Immunity protein 48 from Paenibacillus poses a problem of mixed chemistry. At this site, helices and loops expose leucines and other nonpolar side chains right beside acidic ones, so a binder has to cover greasy surface without stranding charges away from water. The binder here is an antibody Fv with a heavy chain (HC) and a light chain (LC).

Target sequence: MEQLTEITEFADRLFDLIEIPFTETTELERQLIAAFSFGAVMAVAVRDDLDQPQTHALTIAMLMRTFQYSEHQAAAFAHDLIQATDRDHHPTMNAIIHRGINGHYEYVNEEMEDLRQNLLDILNLLSE

Starting design: VH: EVQLVQSGAEVKKPGSSVKVSCKASGGTLSDIAVSWVRQAPGQGLEWMGVIVSFAFFTDYAQKFQGRVTITADESTSTAYMELSSLRSEDTAVYYCARLRKIHRKLVILYWGQGTLVTVSS VL: NFMLTQPHSVSESPGKTVTISCTRSSGSIGSNSVQWYQQRPGSAPTTVIYRNSDRLSGVPDRFSGSIDSSSNSASLTISGLKTEDEADYYCQSSERGSEYMVFGGGTKLTVL

All structures and binding outcomes here are computed predictions, not measurements. Numbering runs sequentially along each chain rather than by an antibody scheme. Binder residues carry HC or LC, and bare residue names belong to the target.

At the start, CDR-H2 lies against L28, M93 and L126, while CDR-H3 reaches E29 and follows the target's C-terminal tail to E128. Each trial modifies the best design so far.

## Trial 1: HC V52T + HC R100K

Once HC V52T + HC R100K is introduced, the predicted interaction weakens. HC V52 touches L28 and L126, whereas threonine keeps only L28. HC R100 hydrogen-bonds to the backbone of L126 and S127 and forms a salt bridge with E128, but lysine merely rests against E128. HC F54 also loses L125 and L126, suggesting a looser hold on the tail, for which either substitution could be responsible.

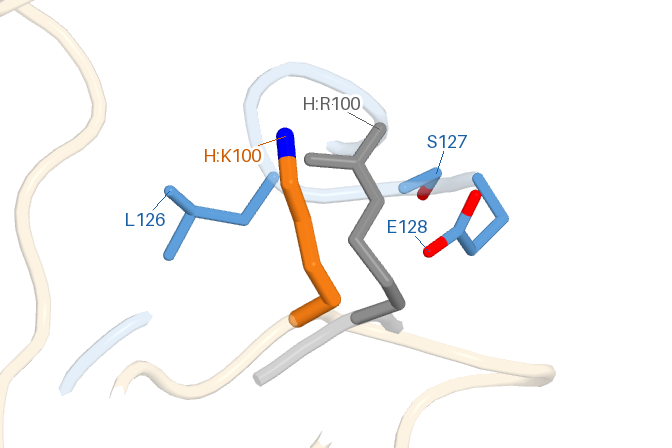
HC R100K beside L126, S127 and E128, with the old side chain gray, the new one orange and target residues blue. Throughout, dashed lines are the polar contacts of just the one model drawn; the text goes by what most predictions agree on, which may be fewer bonds.

## Trial 2: HC V52E

When HC V52E is applied, modelled binding weakens sharply. No reliable complex emerges. The valine sits between L28 and L126, where a carboxylate would probably shed its water without finding a partner.

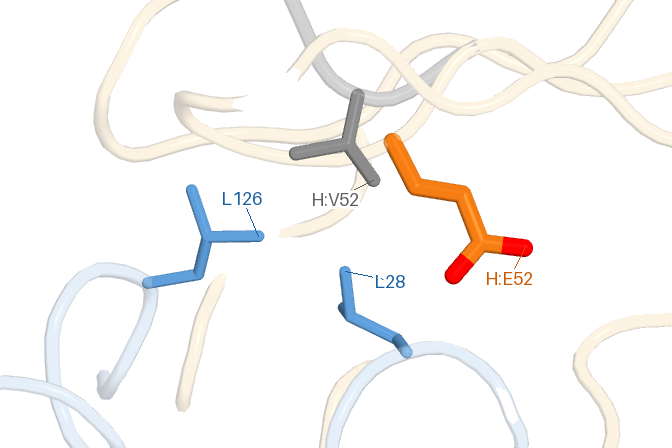
HC V52E near L28 and L126, overlaid on the earlier pose.

## Trial 3: HC R104S

After HC R104S, the binder is predicted to hold on more loosely than the best design so far. Arginine lies against I20, hydrogen-bonds to the E24 backbone and pairs with E29. The variant's placement is uncertain, but serine presumably lacks the reach and charge for those jobs.

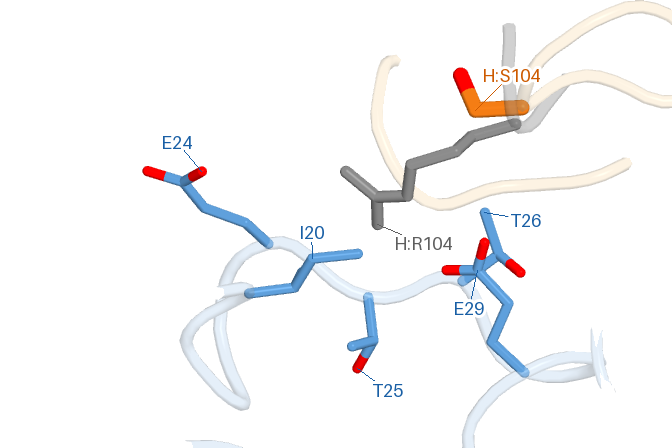
HC R104S with I20, E24 and E29.

## Trial 4: HC F56H + HC R100E + HC L109S + LC G97S

This variant is expected to bind less strongly, and its position on the target is unresolved. HC F56 normally meets D80, H90 and M93, while HC R100 and HC L109 meet E128. Facing E128 with another acid is a plausible cost, though the substitutions cannot be judged separately.

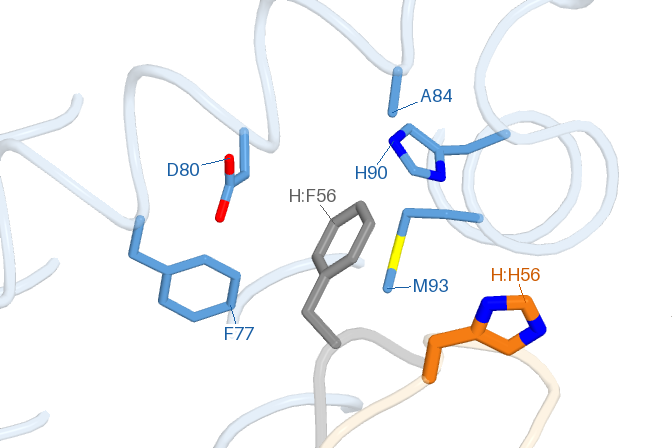
HC F56H near D80, H90 and M93, overlaid on the earlier pose.

## Trial 5: HC F57Y + HC R100Q + HC K101F + HC R104N

I read this combination as a large loss for predicted binding. With no dependable structure, only the old contacts offer clues. HC F57 covers E27, L28 and Q31, HC K101 bonds to the tail's backbone, and the arginines pair with E128 and E29. Stripping so much positive charge from CDR-H3 probably suits this acidic surface poorly.

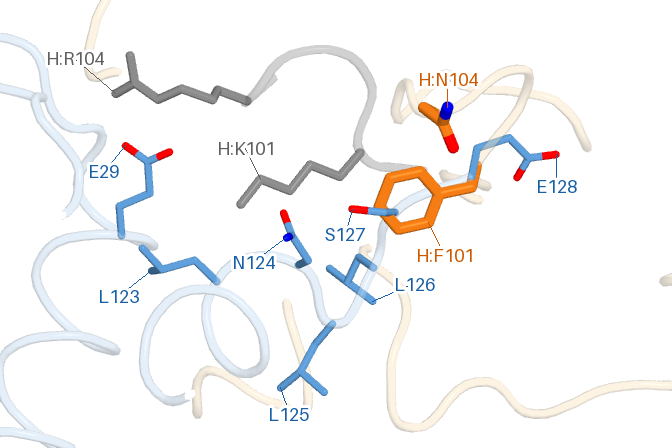
HC K101F + HC R104N near E29 and L123 through E128, overlaid on the earlier pose.

## Trial 6: HC D31L + HC A55L

Once HC D31L + HC A55L is introduced, the predicted interaction strengthens, and both are carried forward. The old residues only graze the target. Now HC L31 reaches T92, and HC L55 rests on L28, Q31 and L32. Added nonpolar contact may explain the gain, but neither leucine can claim it alone.

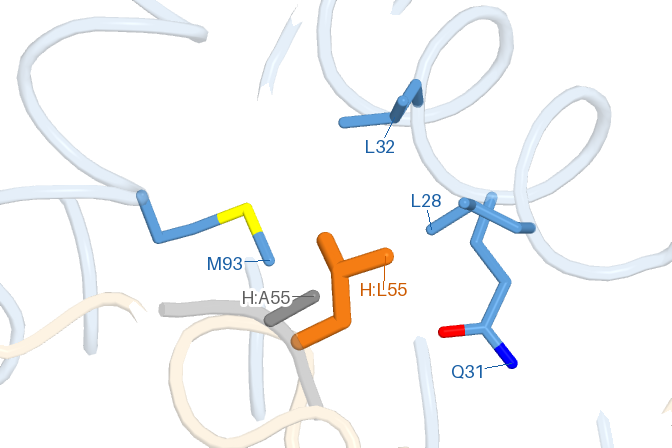
HC A55L with L28, Q31, L32 and M93.

## Trial 7: HC V52A

When HC V52A is applied, modelled binding weakens. Valine brushes L28 and L126, alanine only L28, and HC R100 loses its hydrogen bonds to the tail. New polar contacts with E29 and T26 apparently do not compensate. Even a lightly touching side chain may help position the residues around it.

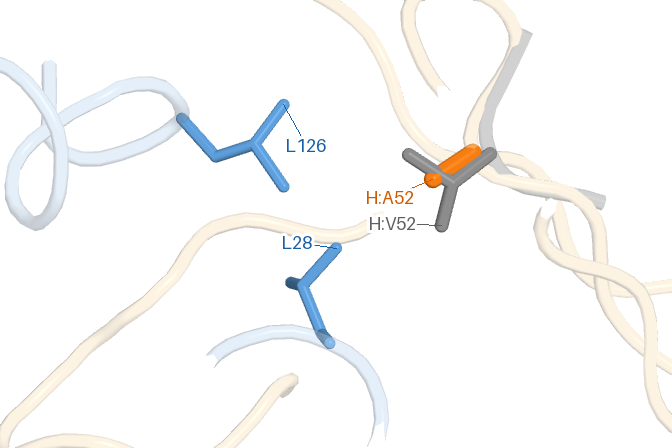
HC V52A with L28 and L126.

## Trial 8: HC A33L

After HC A33L, the predicted hold is far looser than that of the best design so far. Both side chains touch L126, but HC R100 now loses its bond to the L126 backbone and HC L109 leaves E128. The extra bulk probably displaces the tail.

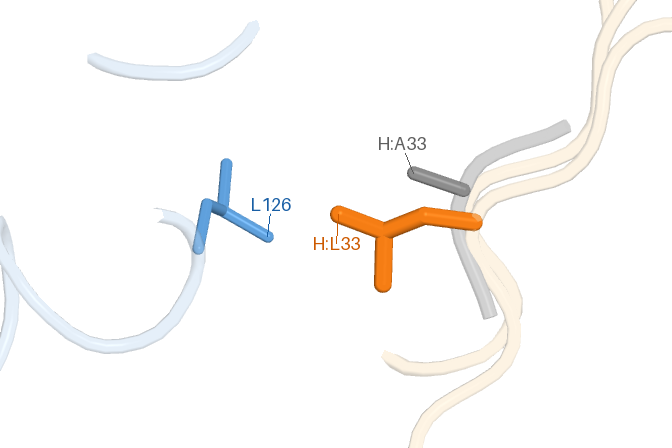
HC A33L beside L126.

## Trial 9: HC R100K + HC L109F + LC G30T + LC G97N

This variant is expected to bind more strongly and becomes the best design so far. Where glycine hardly reached the target, LC N97 hydrogen-bonds to the T23 backbone and leans on E24. HC K100 gives up arginine's bonds to the tail, and neither HC F109 nor LC T30 makes lasting contact. Asparagine is a tempting explanation, but it is not tested alone.

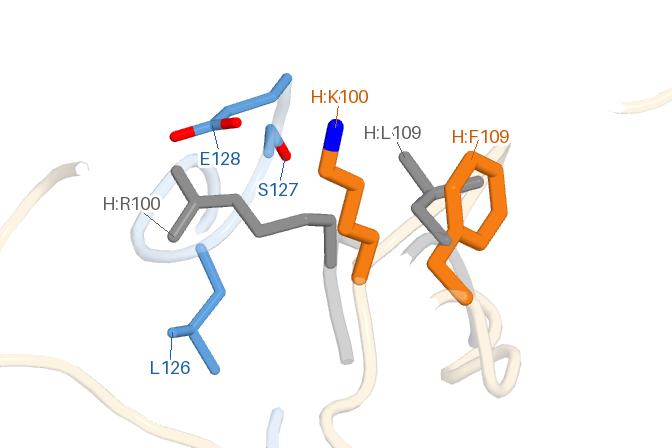
HC R100K + HC L109F with L126, S127 and E128.

## Trial 10: HC I32M + HC L55S + HC K100H + LC N97H

As I see it, this set is a large loss for computed binding. The variant cannot be placed reliably. Disturbing HC L55 on L28 and Q31, or LC N97 on T23 and E24, could contribute; the other replaced residues only skim the tail.

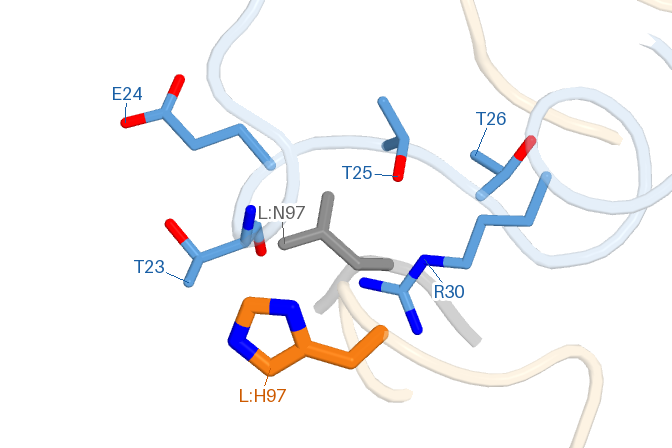
LC N97H near T23 and E24, overlaid on the earlier pose.

## Trial 11: HC L55Y + HC K101R + HC I102T + LC E99L

Once these substitutions are introduced, the predicted interaction weakens greatly. HC Y55 reaches Y69, Q73 and F77, and HC R101 adds bonds to E29 and N124, while HC T102 and LC L99 make no stable contact. However, the binder shifts, taking HC V52 off L126 and HC F54 off L28 and L125. The new contacts seem not to repay the displaced packing.

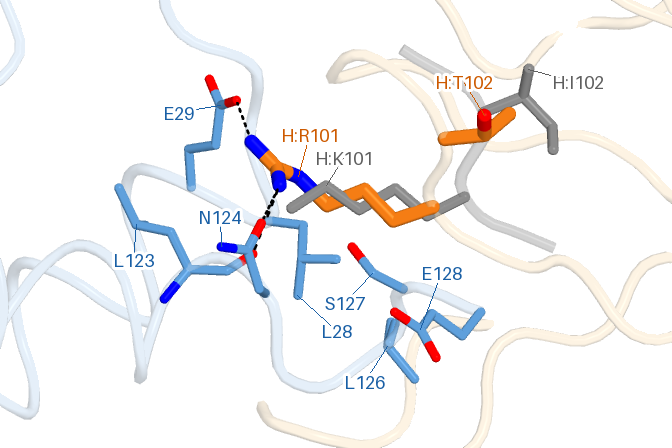
HC K101R + HC I102T with E29, L123, N124 and L126.

## Trial 12: HC F56S

When HC F56S is applied, binding is predicted to weaken. The ring spreads across F77, D80, L81, H90 and M93. Serine keeps the backbone hydrogen bond to Q31 and adds a bond to D80, probably a poor exchange for so much covered surface.

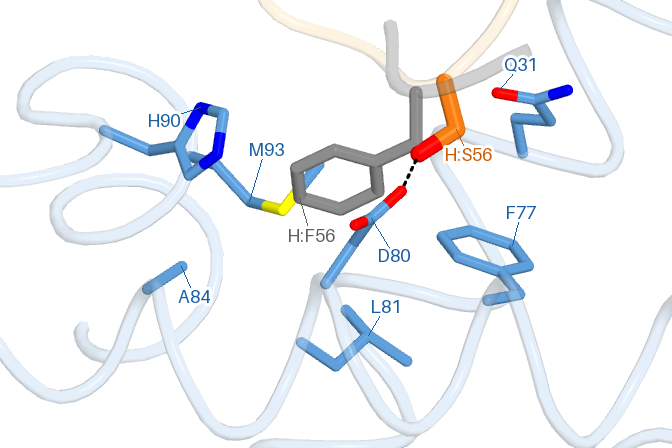
HC F56S with Q31, F77, D80, H90 and M93.

## Trial 13: HC L55A

After HC L55A, the modelled binder holds on more tightly than the best design so far, so this return to the starting residue is kept. Leucine lay on L28 and Q31; alanine touches L32 and bonds through its backbone to Q31, while HC V52 and HC F57 gain L28. A small side chain may let the loop seat better. This hints that HC D31L drove the gain in trial 6, although the background has since changed.

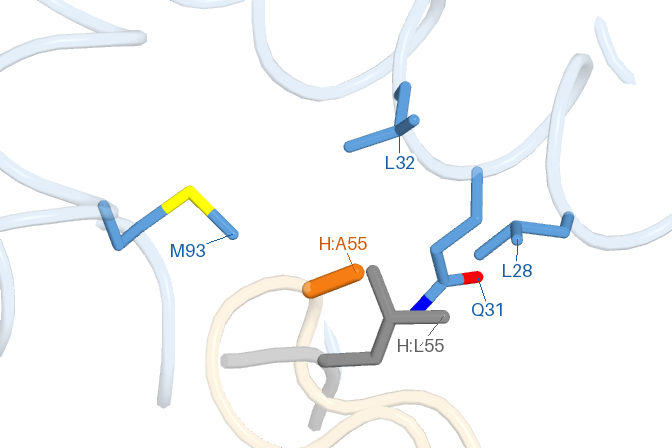
HC L55A with L28, Q31, L32 and M93.

## Trial 14: LC Y100R

The LC Y100R variant is predicted to bind more strongly and is carried forward. Neither side chain touches the target consistently, so direct contacts do not explain the result. The effect may be indirect: LC E99 now engages T26 and the E27 backbone, and added positive charge could suit an acidic target.

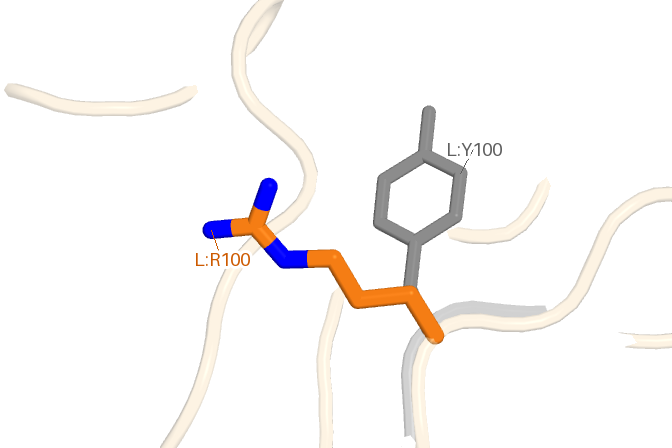
LC Y100R, with no target residue near enough to draw.

## Trial 15: HC V52M + HC F54R + HC K100H + LC N97Q

I read this combination as a large loss for predicted binding. No trustworthy arrangement emerges. HC F54 sat among T92, I96, L125 and L126, likely a hostile setting for arginine's charge. The accompanying substitutions also put contacts with L28, E128 and T23 at risk.

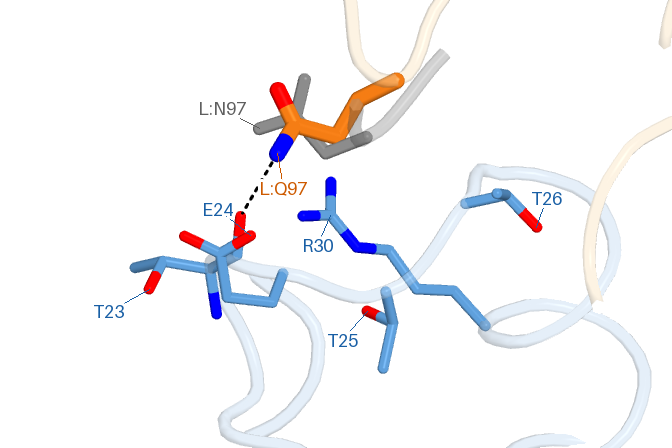
LC N97Q with T23 through T26 and R30.

## Trial 16: HC A55D

Once HC A55D is introduced, the computed interaction weakens sharply. Alanine's contacts with Q31 and L32 give way to a glancing approach to H90, P91 and T92, and HC L31 leaves L125 and L126. The interface appears to rearrange rather than bury a charge beside L32.

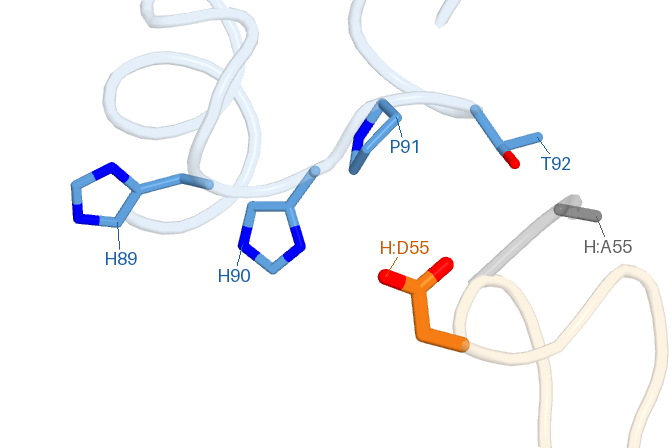
HC A55D near H89 through T92, with the old binder overlaid on the new pose.

## Trial 17: HC V52W + HC F54L + HC R104N + LC N97I

When this set is applied, predicted binding weakens greatly, and the complex has no convincing geometry. Tryptophan may crowd L28 and L126, and leucine may underfill the space by I96. The side chains that bonded to E29 and T23 are also gone, so the cause remains open.

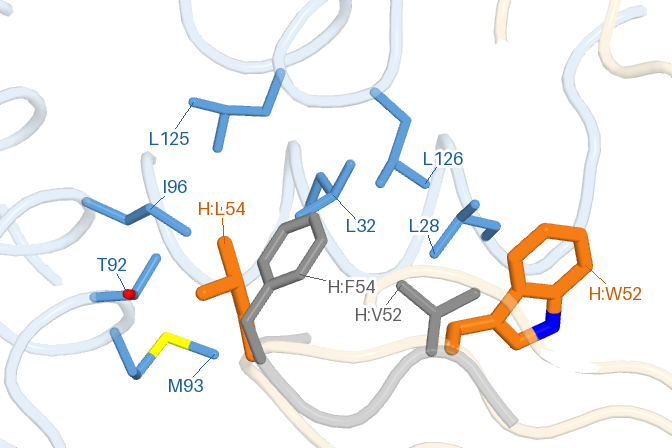
HC F54L + HC V52W near L28, I96, L125 and L126, overlaid on the earlier pose.

## The best design and what the target wants

The overall best comes from trial 14 and is predicted to bind far better than the start. It carries HC D31L + HC R100K + HC L109F + LC G30T + LC G97N + LC Y100R.

Final design: VH: EVQLVQSGAEVKKPGSSVKVSCKASGGTLSLIAVSWVRQAPGQGLEWMGVIVSFAFFTDYAQKFQGRVTITADESTSTAYMELSSLRSEDTAVYYCARLKKIHRKLVIFYWGQGTLVTVSS VL: NFMLTQPHSVSESPGKTVTISCTRSSGSITSNSVQWYQQRPGSAPTTVIYRNSDRLSGVPDRFSGSIDSSSNSASLTISGLKTEDEADYYCQSSERNSERMVFGGGTKLTVL

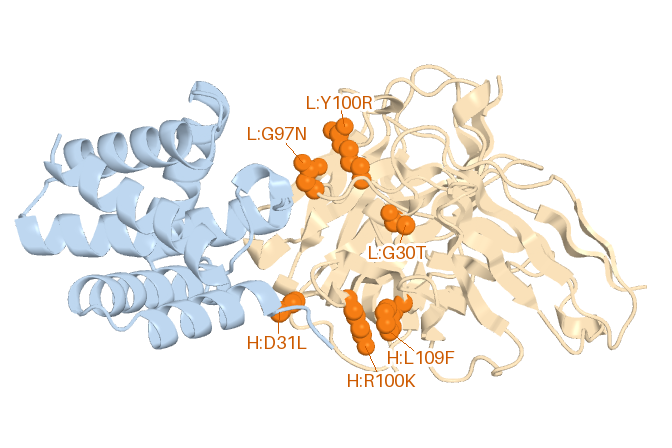
The whole final complex, with the target pale blue, the binder pale orange and side chains that differ from the start as orange spheres.

The predictions favor a closely fitted nonpolar center. That means small residues at HC A33 and HC A55, valine at HC 52 between L28 and L126, and an aromatic ring at HC 56 against F77, H90 and M93. HC L31, HC F54, HC F57 and HC L106 complete this surface, though none is tested alone.

Around it, they favor positive charge and hydrogen bonds to the target's backbone. HC R104, paired with E29, and LC R100, which seems to act indirectly, each have support from a single substitution. The final model also has HC K100 paired with E128, LC R96 with E24, HC K101 bonded to the tail, and LC N97 and LC E99 bonded along the stretch from T23 to L28.

They disfavor acids at HC 52 or HC 55, bulk at HC 33, and trimming HC V52, HC F56 or HC R104.